# An antibody Fv against a Flavobacterium Roadblock/LAMTOR2 domain

The starting design is an antibody Fv set against a Roadblock/LAMTOR2 domain-containing protein from Flavobacterium. Its heavy chain mainly covers a target strand and the loop that follows, while its light chain lies along the next helix.

Target sequence: MLQQIIENTGIESALLFDANSNVIDSYNMDTPKRIAAMSNTIFEMCKGLTEDLKENNLNQIIIKGEALLIIGNKINNDKYLVSITKDITKLGLLLKVVDNLSNELI

Starting design: VH: QVQLVQSGAEVKKPGASVKVSCKASGYTFTSYSMHWVRQAPGQGLEWMGRIHPVKGTTKYAPRLQDRVTMTRDTSTSTVYMELSSLRSEDTAVYYCARFDDKEIILDYWGQGTTVTVSS VL: DVVMTQSPLSLPVTLGQPASISCKSSQSLSVNGKYTGLNWFQQRPGQSPRRLIYEVSNRASGVPDRFSGSGSGTDFTLKISRVEAEDVGVYYCMQSVQLPFTFGQGTRLEIK

Predicted structure:
Amino acid sequence: MLQQIIENTGIESALLFDANSNVIDSYNMDTPKRIAAMSNTIFEMCKGLTEDLKENNLNQIIIKGEALLIIGNKINNDKYLVSITKDITKLGLLLKVVDNLSNELI
Amino acid sequence: QVQLVQSGAEVKKPGASVKVSCKASGYTFTSYSMHWVRQAPGQGLEWMGRIHPVKGTTKYAPRLQDRVTMTRDTSTSTVYMELSSLRSEDTAVYYCARFDDKEIILDYWGQGTTVTVSS
Amino acid sequence: DVVMTQSPLSLPVTLGQPASISCKSSQSLSVNGKYTGLNWFQQRPGQSPRRLIYEVSNRASGVPDRFSGSGSGTDFTLKISRVEAEDVGVYYCMQSVQLPFTFGQGTRLEIK
């Protein structure tokens, strides 16, 4: 499923998982359950922060390193998408791609 | 029925190379990575590396990365493992095994290929 | 690398009696309390390994319910409630938390 949707998008790796860190689908990942578990923890912490700041609608997180870009999207209450690319120069394009993918995965 | 069928037994001299094939059937080949695990006589299991079939990307065990090469042919649903500069310690049964990214386990294994390295 | 240590390495068992195999890891296999990547494989004489237990305690399809897994953190156990003749073979634990995946040394189960 993910392979067909993200083909030709510039996304190198992707992971679809639920709120219990169960892997629904993955593409080009060595340890998808580990990444799902770590990503769920990150989402939980970010949700706590935004709630403390009176925002209850956390939808997206962006992690930008020197050589890696990770975009996490909350699809719904029980479905999350993490998308990874090594092309950090195309954040704007990648955000648009990931938003379109998130809408297809609802 | 998922099935992984490997090439036949090989006898090699030290310093030679061996290439073992693993043909997959009964599932969508490109949806699962393929891993290689070997077992020396009377010994346990050693993970060698894996290949993702879509882009052919690989990850190898550090002890072997200078000598192992994994490739695939999506048109024949076949993966290959090549080990070069063979030593007597490389005598083993070599297995391909499919990785299930939902259960996080090597769920189906090939029948094994015996490689004997003798002088 | 994560070192996996099994005990005993040799396990003679009387038919119909229980068997227990220990597997210990050099570091926790728990990922933030959400996932524990410990698996068990069975290798019958002359055969390829086959999946037995995944994620500590889940039996793979086709595995009899006399097999059960338990444990957490670094300490794990495979139990066979009543050993049958077909259970003869070598049992391996494996961690699937990080590459390289690593196996225990194996426990050879034999009928005495």

All complexes here are computed models, and all binding outcomes are predictions drawn from them rather than measurements. Binder residues carry H: or L: for the heavy or light chain, target residues have no prefix, and numbering is sequential along each chain. Each trial is made on, and compared with, the working design, meaning the best so far.

## CDR-L3 and the CDR-H1 rim

Trial 1 makes L:V97K, which appears in the model to impair binding severely. The CDR-L3 valine rests against R34 in the target helix, and with lysine there the Fv cannot be placed reliably. Repulsion between two positive side chains is a plausible cause.

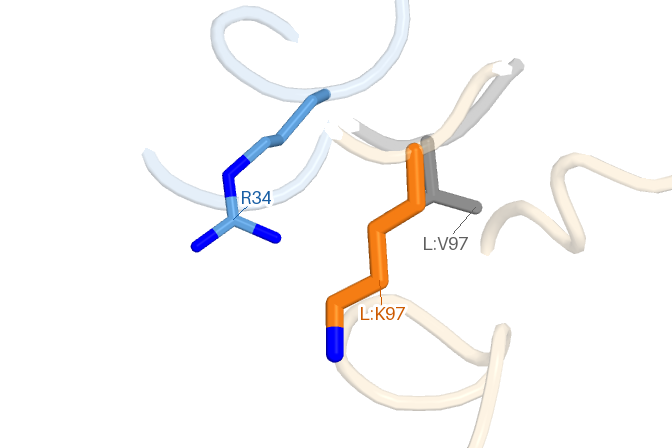
L:V97K beside target R34, with the old side chain in gray, the new one in orange and the target in blue. Each close-up shows one of several predicted models, with close polar atoms joined by dashes; a bond that most other predictions lack is treated as absent in the text.

Carrying H:T30M/L:L99Y in trial 2, the binder is predicted to attach far less firmly. H:T30 in CDR-H1 only grazes Q3, while L:L99 in CDR-L3 lies against D30 in the target loop. The variant yields no dependable complex, and this trial alone cannot divide the blame between the two larger side chains.

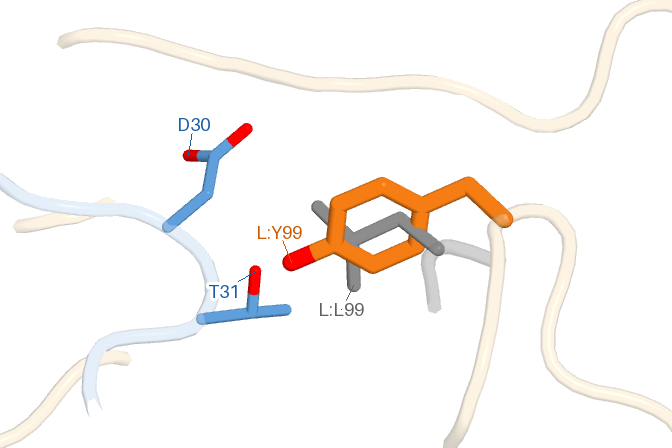
L:L99Y with target D30 and T31.

Incorporating H:T30Y in trial 3 is expected to reduce affinity sharply. The threonine's contact with Q3 is marginal, yet tyrosine leaves the binding arrangement uncertain. So faint a contact does not explain the loss, though the ring may be too bulky for this rim.

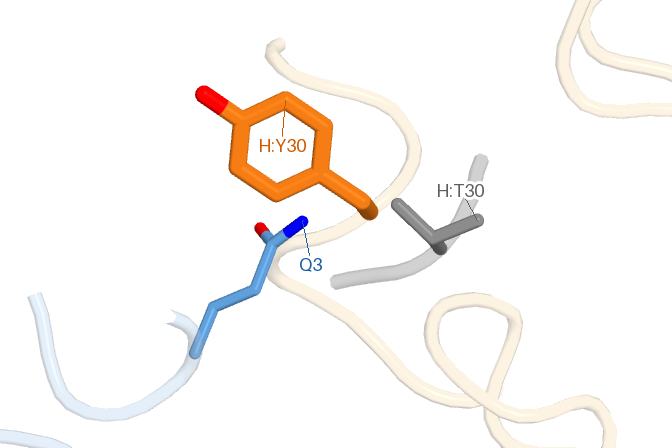
H:T30Y near target Q3.

Trial 4 makes H:T30D, which appears to leave predicted binding about the same. Aspartate brushes Q3 just as threonine does, suggesting that a small polar residue is tolerated here but adds little. The starting design remains the working design.

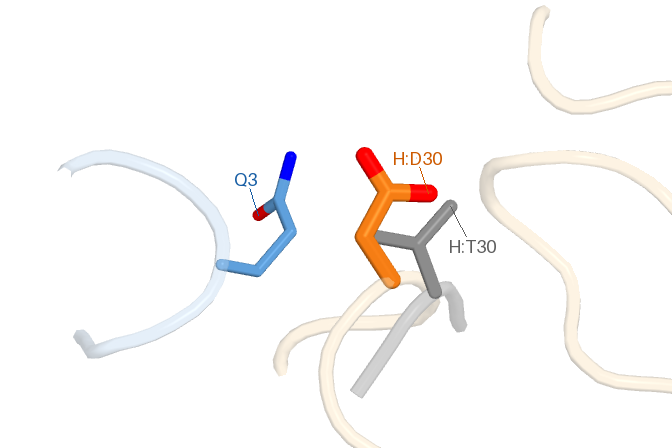
H:T30D near target Q3.

With L:L99Y alone in trial 5, the binder is predicted to attach far less firmly. Replacing the leucine that meets D30 again leaves no trustworthy complex, perhaps because the rigid ring fits poorly against the loop. This substitution could account for trial 2, although the effect of H:T30M stays unknown.

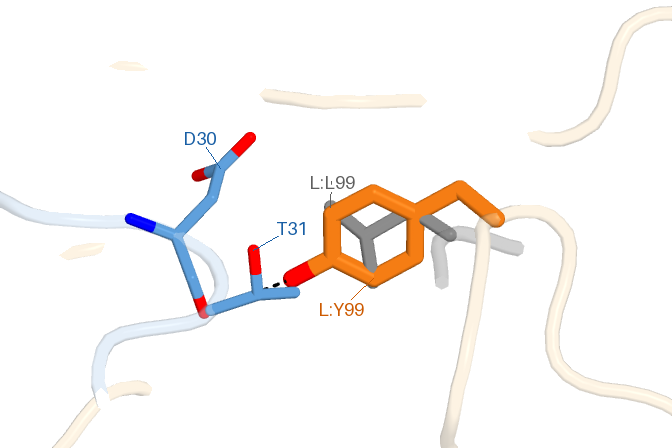
L:L99Y beside target D30 and T31.

## Around the charged residues D25, D30, K33 and R34

Incorporating H:R50A in trial 6 is expected to lower affinity greatly. The CDR-H2 arginine forms a salt bridge with D30, for which alanine has neither the charge nor the reach. The Fv finds no clear placement, consistent with that bridge being an anchor.

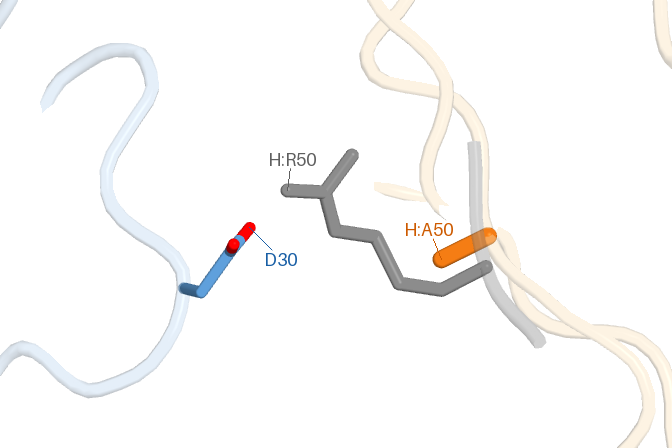
H:R50A opposite target D30.

Trial 7 makes L:Y35N, which appears to weaken modeled binding markedly. The CDR-L1 tyrosine lies against K33, and the asparagine variant gives no reliable structure. An aromatic ring can cover the hydrocarbon stem of a lysine, which a short amide probably cannot.

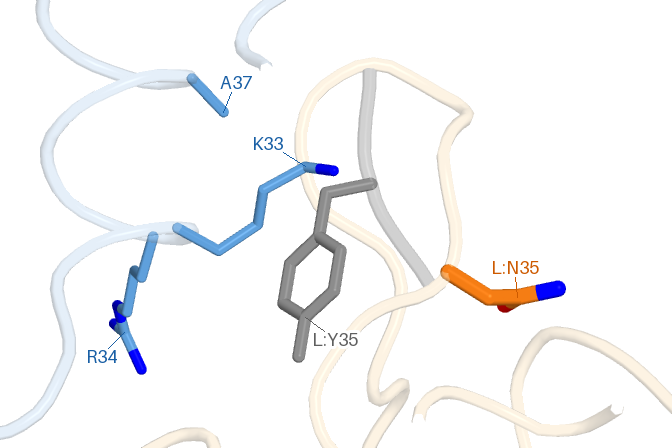
L:Y35N with target K33, R34 and A37.

Carrying H:D101N in trial 8, the binder is predicted to hold far less firmly. This CDR-H3 aspartate hydrogen-bonds to S26 but sits near the like charge of D25, so neutralizing it might seem helpful. Instead the complex becomes uncertain. The bond to S26 may need the carboxylate, a stronger acceptor than an amide.

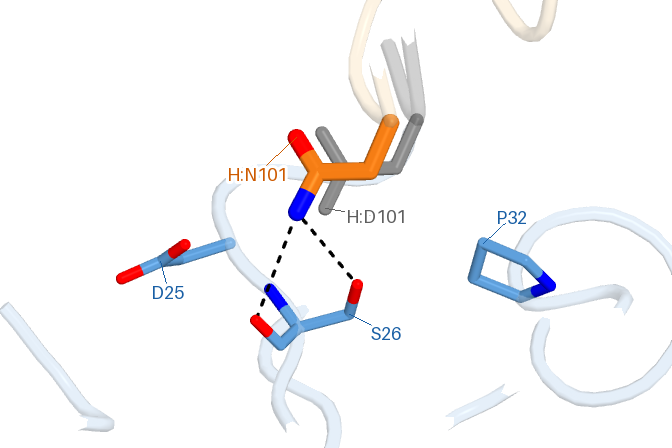
H:D101N with target D25, S26 and P32.

Incorporating H:T30D/L:Y35F in trial 9 is expected to reduce affinity steeply, and no convincing complex emerges. Since H:T30D alone is roughly neutral, suspicion falls on L:Y35F, though a joint effect is possible. Phenylalanine keeps the ring that meets K33 and lacks only the hydroxyl. The contacts do not show why that group would matter.

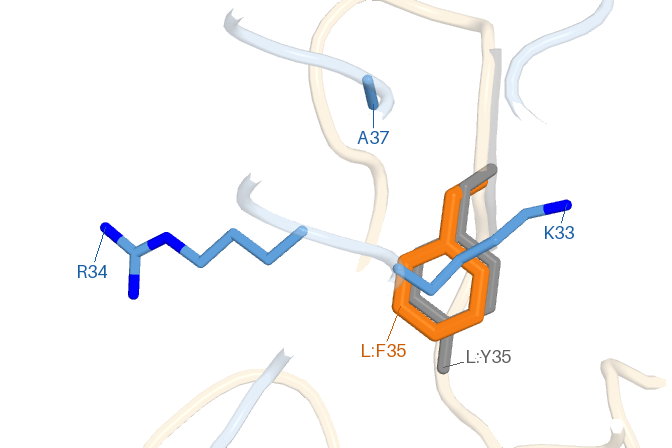
L:Y35F with target K33, R34 and A37.

Trial 10 makes H:K102V, which appears to impair predicted binding heavily. The CDR-H3 lysine pairs with D25 on the target strand, and the valine variant has no well-defined position on the target. Lost charge and lost reach may both contribute.

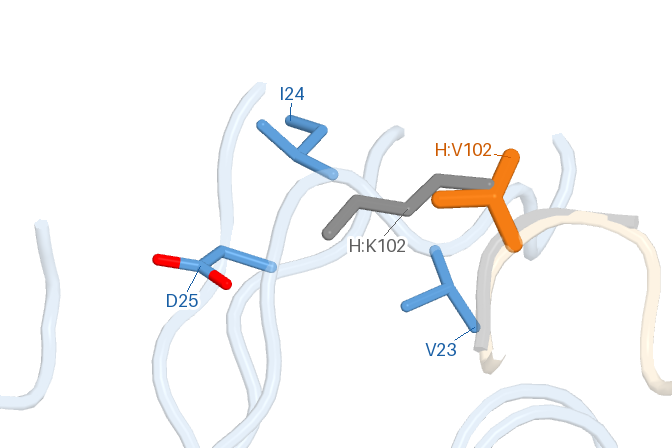
H:K102V alongside target V23, I24 and D25.

With L:V97L in trial 11, the binder is predicted to attach about as firmly as before. Leucine leans on R34 as valine does. A somewhat larger side chain therefore seems to fit, which supports charge as the trouble with lysine in trial 1. The working design is still the starting one.

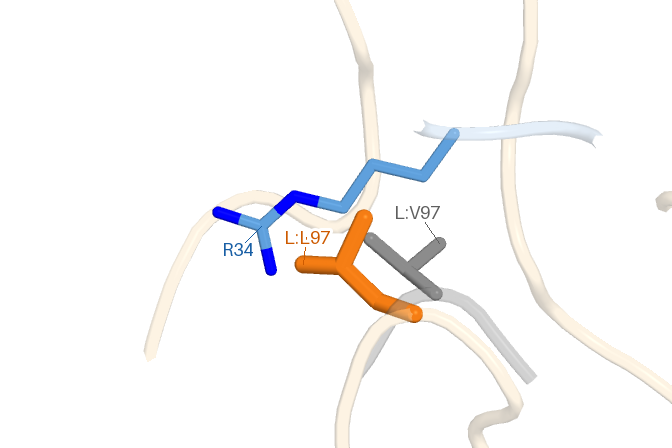
L:V97L beside target R34.

## The target loop and the adjoining helix

Incorporating H:H52F in trial 12 is expected to boost affinity. The CDR-H2 histidine touches N28, whereas phenylalanine spreads across N28, M29 and D30. The larger, less polar ring probably covers the loop more fully. H:H52F enters the working design.

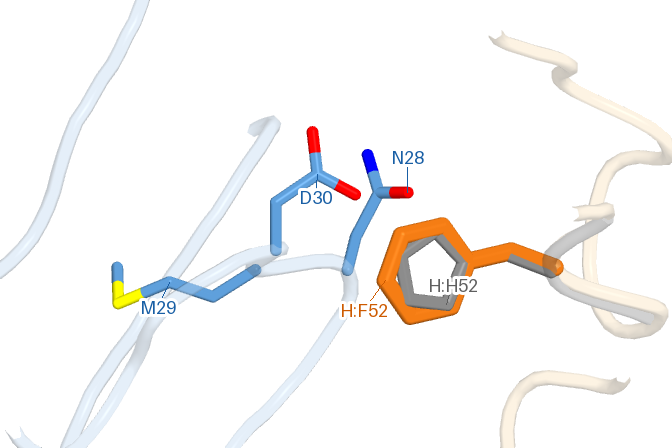
H:H52F with target N28, M29 and D30.

Trial 13 makes H:S33A/L:N32F, which appears to improve modeled binding. In CDR-L1, the asparagine's hydrogen bond to T41 gives way to a ring lying against M38 and T41. In CDR-H1, neither H:S33 nor its alanine replacement keeps a consistent target contact. Nonpolar packing on the helix is the more visible explanation, but neither substitution is tested alone. Both are carried forward.

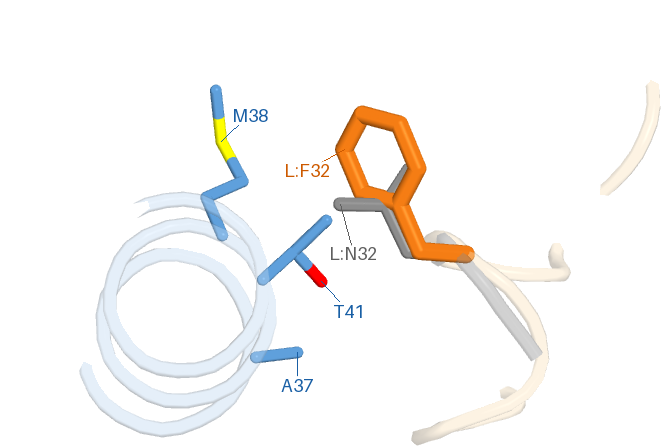
L:N32F with target A37, M38 and T41.

Carrying H:I104Q in trial 14, the binder is predicted to attach more firmly. The CDR-H3 isoleucine contacts P32 and K33. Glutamine keeps both, reaches T31 and hydrogen-bonds to the backbone of K33 and R34, while H:D101 settles against S26. Backbone NH groups in the first turn of a helix lack partners within it, so an amide plausibly suits this spot. The substitution joins the working design.

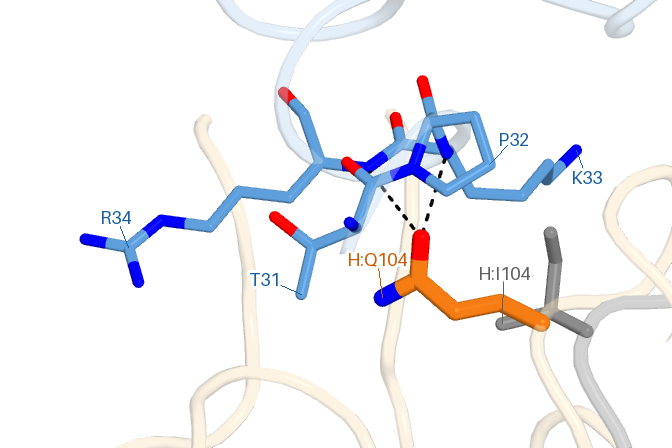
H:I104Q with target T31, P32, K33 and R34.

Incorporating L:L99K in trial 15 is expected to reduce affinity. Lysine turns the leucine's packing against D30 into a salt bridge, and H:K55 gains contact with Y27. However, H:F99 loses P32, H:K102 loses I24 and H:Q104 loses T31. With H:R50 already serving D30, another bridge may not repay the disturbed CDR-H3 packing. The leucine stays.

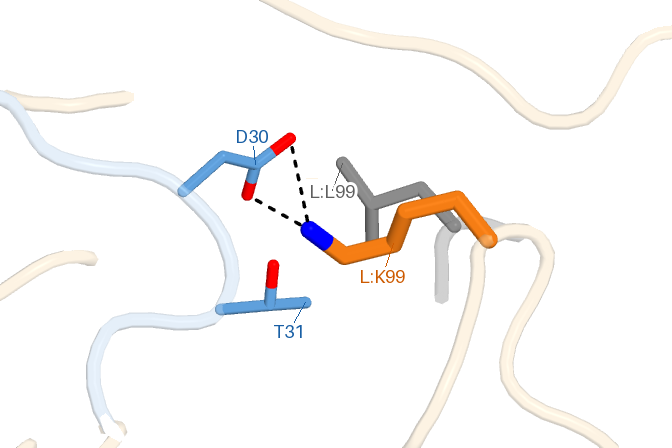
L:L99K beside target D30 and T31.

## The interface as a whole

The best design overall comes from trial 14 and carries H:S33A/H:H52F/H:I104Q/L:N32F. It is predicted to bind far better than the start, and its interface is modeled with confidence.

Final design: VH: QVQLVQSGAEVKKPGASVKVSCKASGYTFTSYAMHWVRQAPGQGLEWMGRIFPVKGTTKYAPRLQDRVTMTRDTSTSTVYMELSSLRSEDTAVYYCARFDDKEQILDYWGQGTTVTVSS VL: DVVMTQSPLSLPVTLGQPASISCKSSQSLSVFGKYTGLNWFQQRPGQSPRRLIYEVSNRASGVPDRFSGSGSGTDFTLKISRVEAEDVGVYYCMQSVQLPFTFGQGTRLEIK

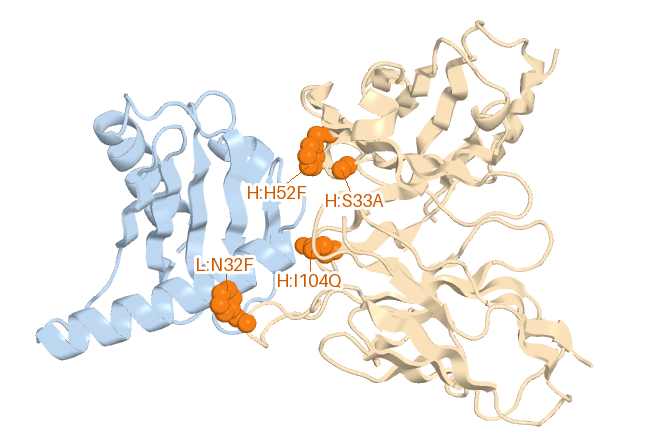
The final complex, with the target in pale blue, the binder in pale orange and the side chains that differ from the start as orange spheres.

On the target loop, the predictions favor a positive partner for D30 at H:R50, a nonpolar ring at H:F52 and an aliphatic side chain at L:L99. On the strand, they favor the carboxylate of H:D101 at S26 and the long side chain of H:K102. In the final model that lysine lies against V23 and I24 instead of bridging to D25, so its reach may matter as much as its charge.

Along the helix, they favor an amide at H:Q104 to meet the backbone, tyrosine at L:Y35 against K33, and valine or leucine at L:V97 beside R34. A ring at L:F32 over M38 and T41 is favored in combination with H:A33. Salt bridges from H:K59 to D30, L:E55 to K33 and L:K34 to E44 are also present, though untested.

The predictions argue against tyrosine at H:T30 or L:L99, lysine at L:V97 or L:L99, replacing L:Y35, and neutral substitutes for H:R50, H:D101 or H:K102. They favor keeping those positions as they are while adding broader packing and hydrogen bonds to the target backbone around them.